Designing a minibinder against a cobalamin adenosyltransferase-like protein

The most distinctive residue of this site is the leucine at the very end of the target chain, where aromatic side chains of the starting binder meet. The target is a cobalamin adenosyltransferase-like domain-containing protein from Ferroplasmaceae, and the binder is a helical miniprotein of 81 residues. All structures here are predictions, and every effect on binding is computed from them rather than measured.

Target sequence: MEDDVSGEYCELLDKNLPLDHEFFLYDSQIKIVQSFLGLAISEARNVEKIRQMLDILDTLNQNLYDSETVIPDQERKALRRETKEWVDIDQKMDGGDKYTAYLILAAANLRIALAYLGSLRKSPEFSEHITDYALEYMQKLINMINNEAIGNVLL

Starting binder: SLSPEKQAELAELLEKLERALAFYQPKYELVVEDFKEDAAKAAAAGDPAKATFSEDAAWRFFLSDNQHFGDFLQKIEDVLQ

Predicted starting complex, target first:
Amino acid sequence: MEDDVSGEYCELLDKNLPLDHEFFLYDSQIKIVQSFLGLAISEARNVEKIRQMLDILDTLNQNLYDSETVIPDQERKALRRETKEWVDIDQKMDGGDKYTAYLILAAANLRIALAYLGSLRKSPEFSEHITDYALEYMQKLINMINNEAIGNVLL
Amino acid sequence: SLSPEKQAELAELLEKLERALAFYQPKYELVVEDFKEDAAKAAAAGDPAKATFSEDAAWRFFLSDNQHFGDFLQKIEDVLQ
Repeated sequence: MEDDVSGEYCELLDKNLPLDHEFFLYDSQIKIVQSFLGLAISEARNVEKIRQMLDILDTLNQNLYDSETVIPDQERKALRRETKEWVDIDQKMDGGDKYTAYLILAAANLRIALAYLGSLRKSPEFSEHITDYALEYMQKLINMINNEAIGNVLL
Repeated sequence: SLSPEKQAELAELLEKLERALAFYQPKYELVVEDFKEDAAKAAAAGDPAKATFSEDAAWRFFLSDNQHFGDFLQKIEDVLQ
């Protein structure tokens, strides 16, 4: 009764989990990130970089299912160059264009998804699937998205 | 030989350039380091065609990877024509 009606299938664990389980919150956040990056593409600016972000995100999500699914060397180098650079830019971004807004929303929601992964990793069932690699490179992807938004606002 | 309007436009662009350089220069330095590392790896692997660091190739890659900055530099160049 409670298991069948209120639960949903979790492919990662091959079993049903409660509807409010953090895994489904993580999964929903990934879809939200993908949606905001899709909206950023619709603004027709730097589309190749946004597609690269989407490819990286898909690869990192698949890494949860197969630890041998990793980012190709060229994208990994690109992510290493995306350090958290705190250039002191005093201007508010609240009046910016839609491209910048979509990227900021994507990065914020990816940070929420990363927080859910960190929480899930504390449980034995998920810790085998959530690697340091996935956590590290999701943080670097957040940097990549934010740096694109910063570049668009600066210039 | 610039008009007052173009002089004002250039002054605004140069002010932005200072902030942009603070943001982009560290990223360019990392690209240069990666290109030098790749050349060193190619030399160690006995591939002389790829063992030479090209600053021009690193710069062109950097601008393609940071299109906002490349477009900004083009704006400055256009004002100076």

That leucine is target L155, and the binder rings around it are Y24, F69 and F72. Nearby, binder F23 lies against target E85, N147, I150 and L154. The other part of the site is charged: binder D34, D38 and D65 pair with a basic patch made of target K77, R80 and R81. Each candidate alters the binder in the working design, meaning the best version so far.

The first candidate is H68N, in helix 3, where the histidine hydrogen-bonds to target E148 and rests on G151 and N152. The calculation favors the change. The asparagine touches target L155 instead, binder F23 and Y24 settle onto target G151, and binder K16 reaches L155, although some contacts with target R80 and R81 go. A smaller residue probably lets the binder sit closer to the target's last helix. H68N enters the working design.

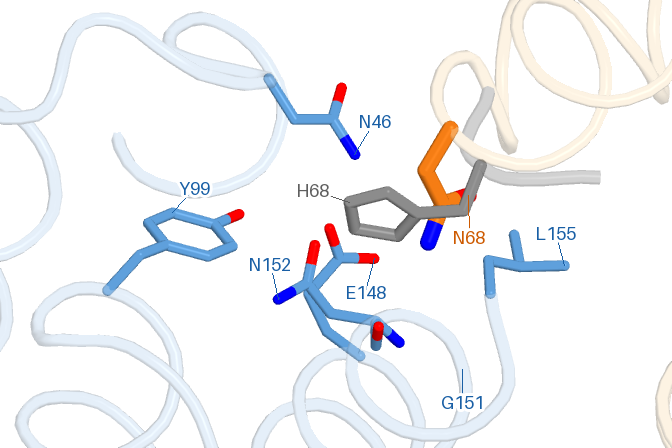
H68N with target E148, G151, N152 and L155, showing the old side chain in gray, the new one in orange and target residues in blue. Only one of the repeated predictions is pictured each time, with dashes for its possible hydrogen bonds; some don't hold up in repeat predictions, and the text doesn't count them.

D34W replaces a helix 1 aspartate that forms a salt bridge with target R81. This is disfavored by the calculation. The tryptophan leans on target K77, while binder D65 picks up R81 but comes close to the like charge of target E82. Bulk seems a poor substitute for an acid facing this basic patch, and D34 stays.

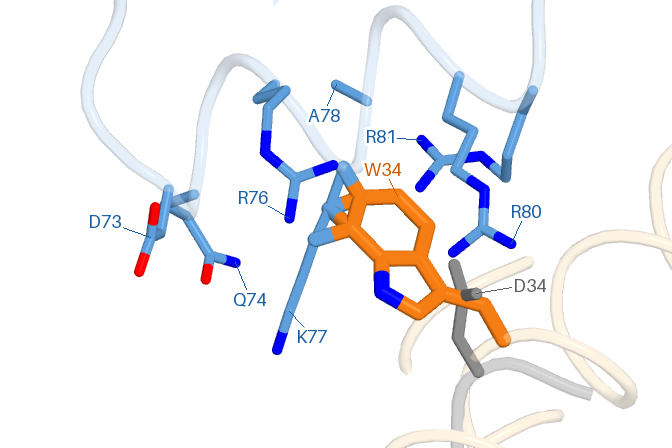
D34W beside target K77, R80 and R81.

The next candidate combines V31W and D65Q. In helix 1, V31 touches target R81; in helix 2, D65 holds target K49 through a salt bridge and a backbone hydrogen bond. The calculation disfavors the pair, so neither is kept. The tryptophan finds no lasting partner, and the glutamine only grazes target N46 and K49. Either the lost packing or the lost charge pair could be responsible.

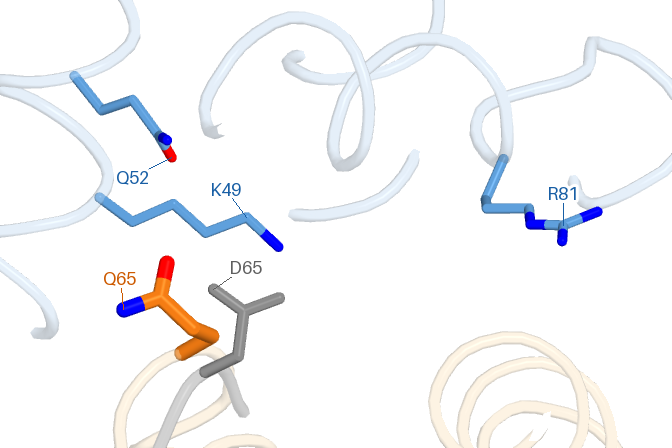
D65Q with target K49, Q52 and R81.

F72I changes the helix 3 phenylalanine lying against target L155. It is strongly disfavored and is dropped. Isoleucine still touches L155, but binder F69 loses that leucine, Y24 leaves target G151, and D65 loses its salt bridge to target K49. A branched side chain may fail to support the surrounding packing as a flat ring does.

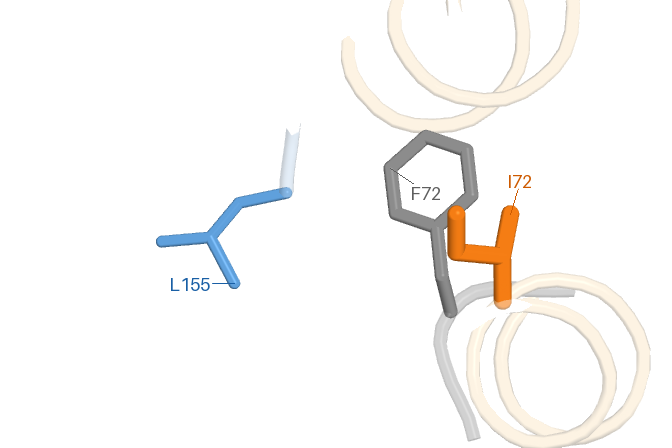
F72I next to target L155.

D65E lengthens the binder acid paired with target K49 by one carbon. The calculation has no real preference, and the aspartate remains. Glutamate keeps the backbone hydrogen bond to K49 and makes its salt bridge with target R81 instead. With basic partners on both sides, the position apparently accepts either acid.

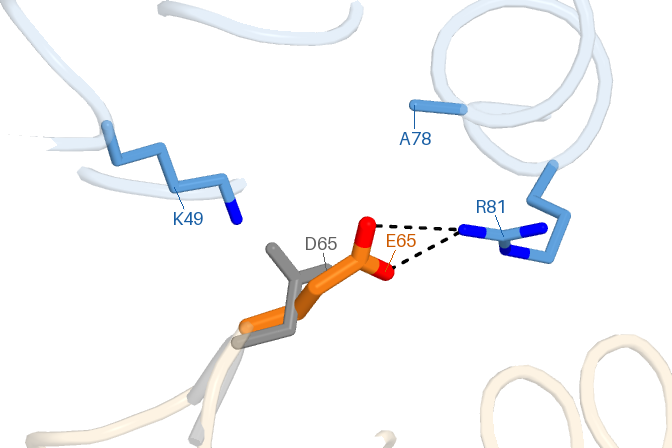
D65E among target K49, A78 and R81.

F23Y adds a hydroxyl to the helix 1 ring that now sits against target W86, N147, I150, G151 and L154. The result is essentially a tie, so F23 stays. Tyrosine preserves most of the packing, reaches target I89 and hydrogen-bonds to the backbone of N147. This suggests that the shared ring does most of the work.

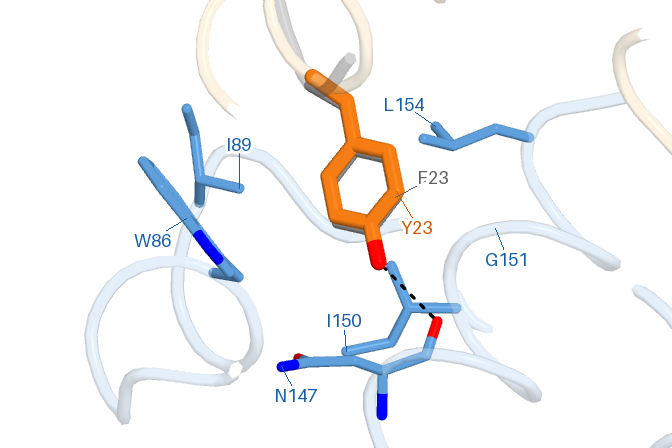
F23Y with target W86, I89, N147, I150, G151 and L154.

Q67M alters a helix 3 glutamine that only brushes target N46. It is neither favored nor disfavored, and is not carried forward. Methionine makes fuller contact with N46, and binder N68 gains a hydrogen bond to the backbone of target G151. Binder K41, however, approaches target K77, and that repulsion may offset the gains.

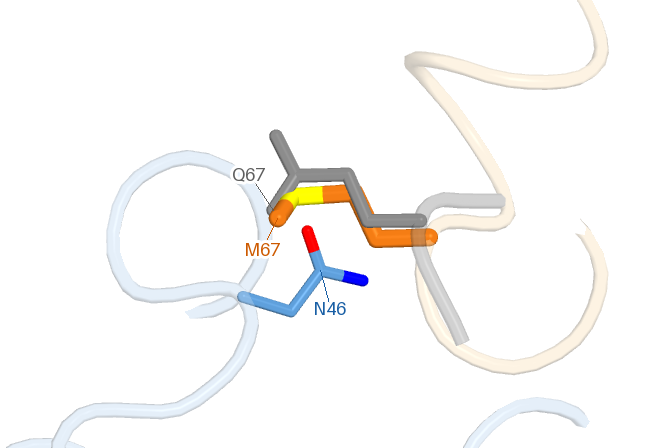
Q67M beside target N46.

K16F and F72M come together, replacing a helix 1 lysine and a helix 3 phenylalanine that both touch target L155. The calculation strongly disfavors this candidate, and both changes are discarded. No reliable binding arrangement is predicted, so there are no new contacts to interpret. Losing the ring at position 72 is a reasonable suspect after F72I, but its effect cannot be separated from that of K16F.

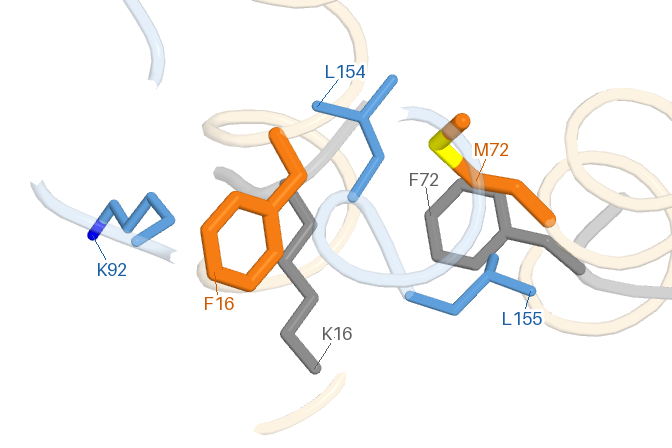
K16F and F72M with target K92, L154 and L155.

N68K puts a long, positive side chain where the asparagine touches target L155. The calculation disfavors it. Lysine keeps that contact and hydrogen-bonds to target N152, but binder Y24 loses target G151, and binder P26 and K27 come off target W86. The extra length plausibly disturbs the seating of helix 1, so local gains come at a cost elsewhere. N68 stays.

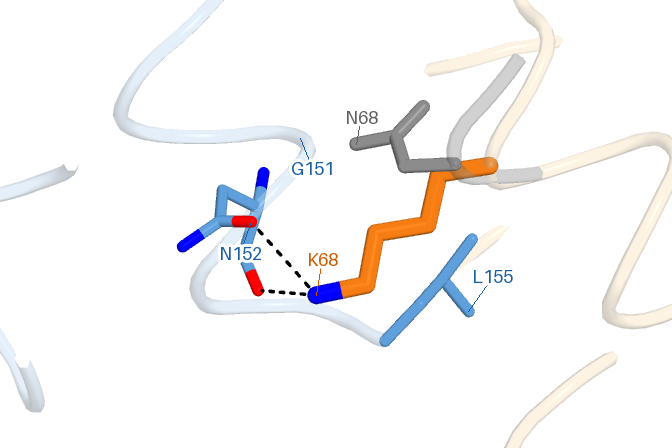
N68K with target G151, N152 and L155.

Q67P returns to the glutamine that skims target N46, near the beginning of binder helix 3. This change is favored by the calculation and joins the working design. Proline rests on N46, and binder N68 hydrogen-bonds to the backbone of target G151. Methionine makes these contacts too, so they cannot be the whole explanation. Proline often suits the first turn of a helix and may steady it here, and it does so without bringing binder K41 near target K77.

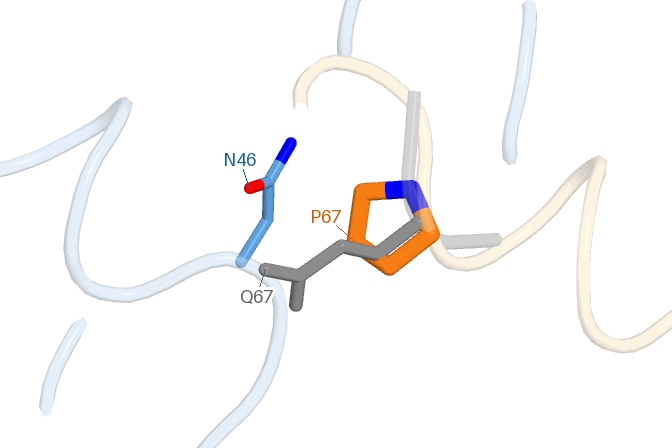
Q67P beside target N46.

N68M replaces the asparagine that now both bonds to the backbone of target G151 and touches L155. It comes out disfavored and is set aside. Methionine lies against target R45 and N152 instead. Its side chain cannot donate a hydrogen bond, and the new packing apparently does not repay that loss.

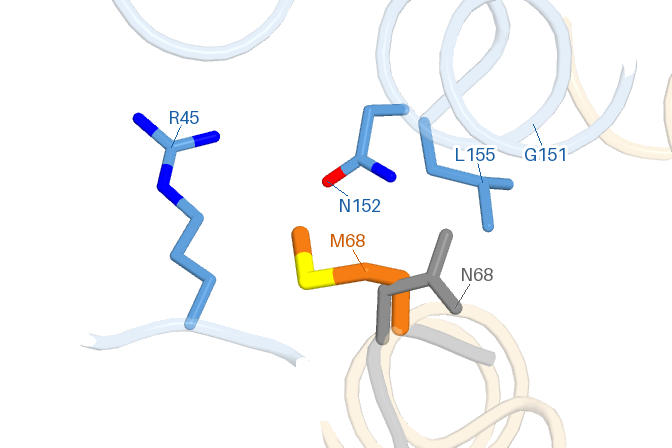
N68M with target R45, G151, N152 and L155.

N68H puts the starting histidine back in place of that same asparagine, between target G151 and L155. The calculation disfavors the reversal, leaving N68 in place. Histidine recovers its hydrogen bond to target E148 and its contacts with G151 and N152, but binder F23 leaves G151, and binder D65 loses a backbone hydrogen bond to target N46. This supports the idea that a larger residue here holds the binder away from the surface.

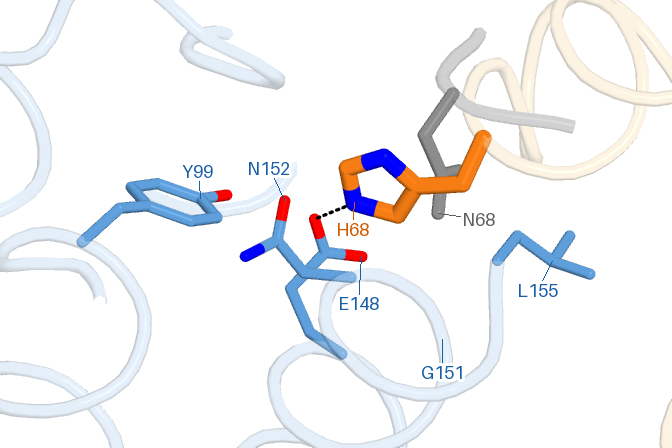
N68H with target E148, G151, N152 and L155.

N68D swaps the amide bonded to target G151 for an acid of nearly the same shape. It is disfavored and is not kept. Aspartate forms a salt bridge with target R45 but also sits near the negative charge of target E148. Small size alone seems insufficient: the position probably needs the neutral amide, which can donate a hydrogen bond to the target backbone.

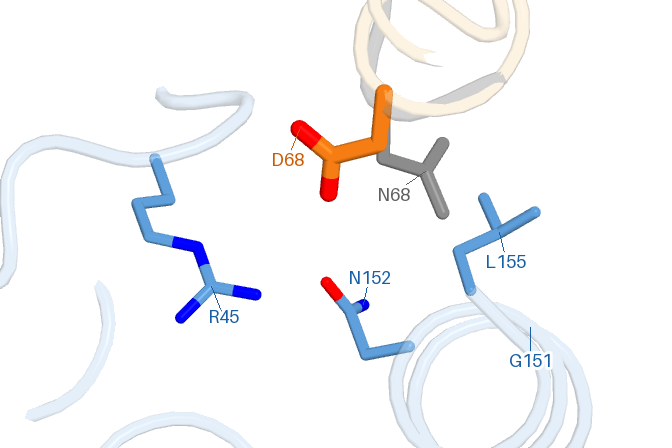
N68D with target R45, G151, N152 and L155.

Another candidate pairs F23Y with D34N, both in helix 1. The phenylalanine lies between target W86 and the target's last helix, while the aspartate pairs with target R81. The calculation strongly disfavors the combination, and the working design is unchanged. The binder cannot be placed with confidence, so contacts offer no explanation. Since F23Y alone is about neutral in an earlier design, suspicion falls on the lost charge at position 34, though the changes may also interact.

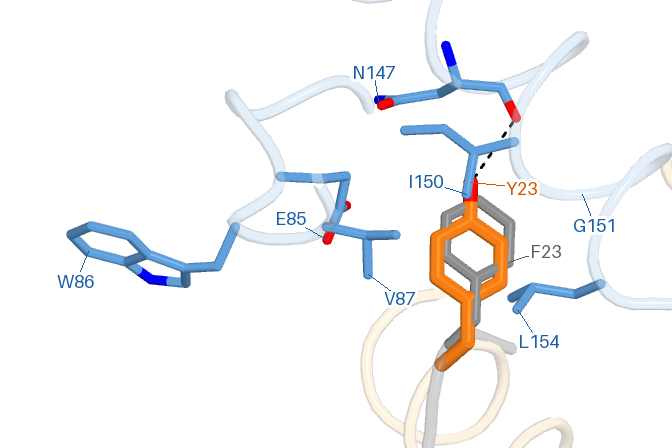
F23Y with target W86, N147, I150, G151 and L154.

A22P and L30E also both lie in helix 1, where A22 has no consistent target partner and L30 rests on target R81. Together they are disfavored, and neither goes forward. The proline touches target W86, the glutamate lies against R81 without forming a salt bridge, and binder N68 loses target L155. A proline within a helix may strain it, and glutamate may pack less well than leucine; either could account for the result.

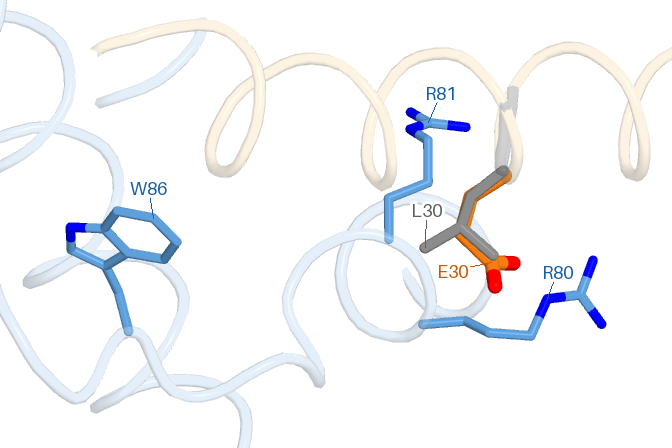
L30E near target R80, R81 and W86.

F23Q puts a flexible, polar side chain in place of the ring touching target W86, N147, I150, G151 and L154. The calculation disfavors it by a wide margin, so F23 remains. Glutamine keeps only W86, and binder N68 loses its hold on both target G151 and L155. Taken with the tolerated tyrosine, this suggests that an aromatic ring at position 23 anchors this side of the interface.

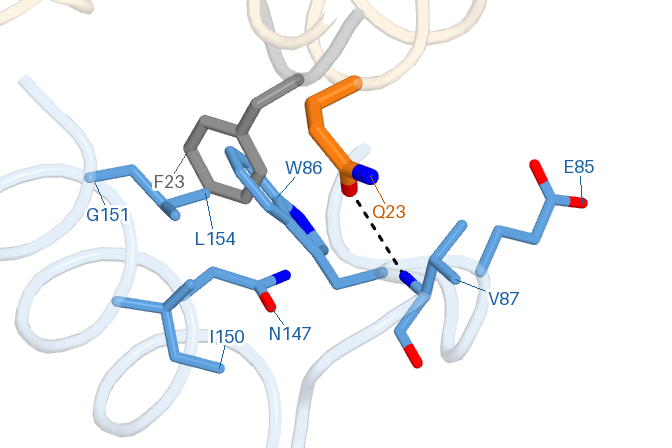
F23Q with target W86, N147, I150, G151 and L154.

P48E and F72H change a binder loop proline with no regular target contact and the helix 3 ring on target L155. The calculation favors this candidate, and both changes enter the working design. Histidine stays on L155, binder A20 gains contact with that leucine, and N68 gives it up. The glutamate finds no steady partner either. Histidine may preserve the flat shape that isoleucine and methionine lack, while the loop change could act indirectly. Neither is tested alone, so the gain belongs to the pair.

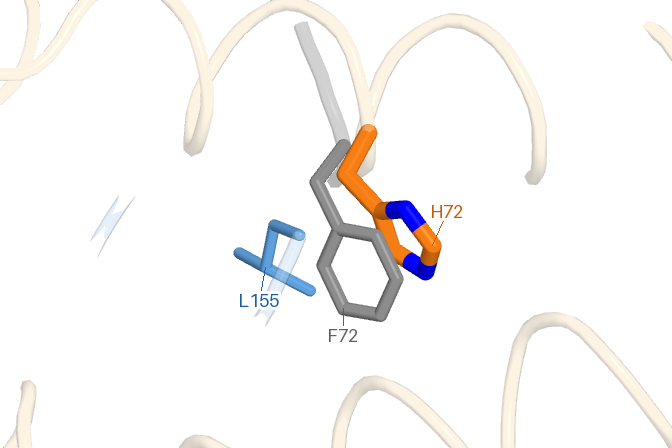
F72H next to target L155.

P67R replaces the proline resting on target N46 with a long, positive side chain. It is heavily disfavored by the calculation, and P67 stays. The prediction yields no trustworthy arrangement of the complex, so any reason is tentative. Arginine would remove the proline's backbone constraint and could put a positive charge near target R45.

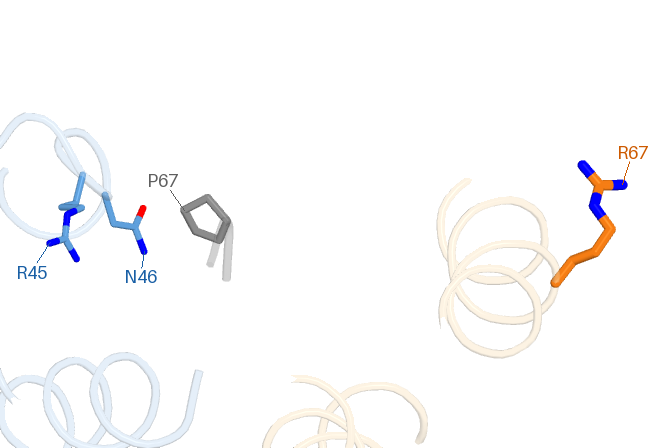
P67R laid onto the earlier design's pose, beside target R45 and N46.

D65L changes the helix 2 aspartate that lies against target K49, pairs with its charge and makes a backbone hydrogen bond to target N46. The calculation strongly disfavors it, and it is dropped. The binder shifts: leucine touches target A78 and makes a backbone hydrogen bond to K49, while binder Y24 loses its packing and hydrogen bond at target G151. Since glutamate is tolerated here, negative charge probably helps keep the binder in position.

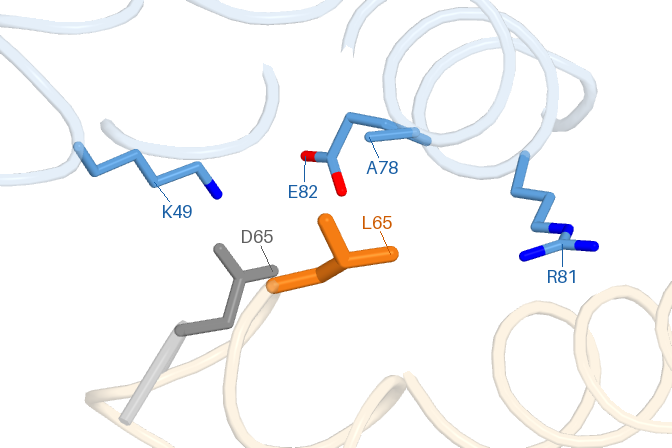
D65L among target K49, A78, R81 and E82.

The best design overall carries P48E, Q67P, H68N and F72H. The calculation favors it greatly over the start, and its interface is predicted with confidence.

Final binder: SLSPEKQAELAELLEKLERALAFYQPKYELVVEDFKEDAAKAAAAGDEAKATFSEDAAWRFFLSDNPNFGDHLQKIEDVLQ

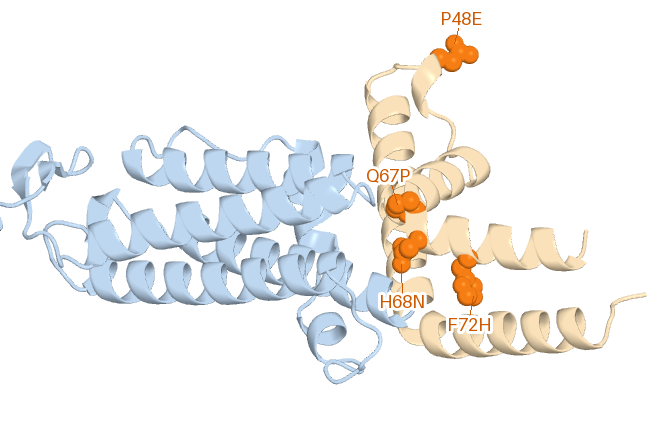
The whole final complex, with the target in pale blue, the binder in pale orange and the side chains that differ from the start as orange spheres.

For this target, the predictions favor a binder that covers the end of the chain with rings and meets the basic residues with acids. Binder position 23 wants phenylalanine or tyrosine against target W86, I150 and L154. Binder Y24, F69 and a flat ring at 72, histidine in the best design, surround target L155. Position 68 does best with a small, neutral asparagine bonded to the backbone of target G151, preceded by proline at 67 against target N46.

On the charged side, the favored arrangement has binder D34 on target R81, D38 on target K77, and an acid at 65 near target K49, with binder L30, V31 and F61 lying against R81. The predictions argue against removing the acids at 34 or 65, giving up the rings at 23 or 72, placing arginine at 67, or putting a larger or charged residue at 68. They also warn against local gains that pull binder F23 or Y24 away from target G151.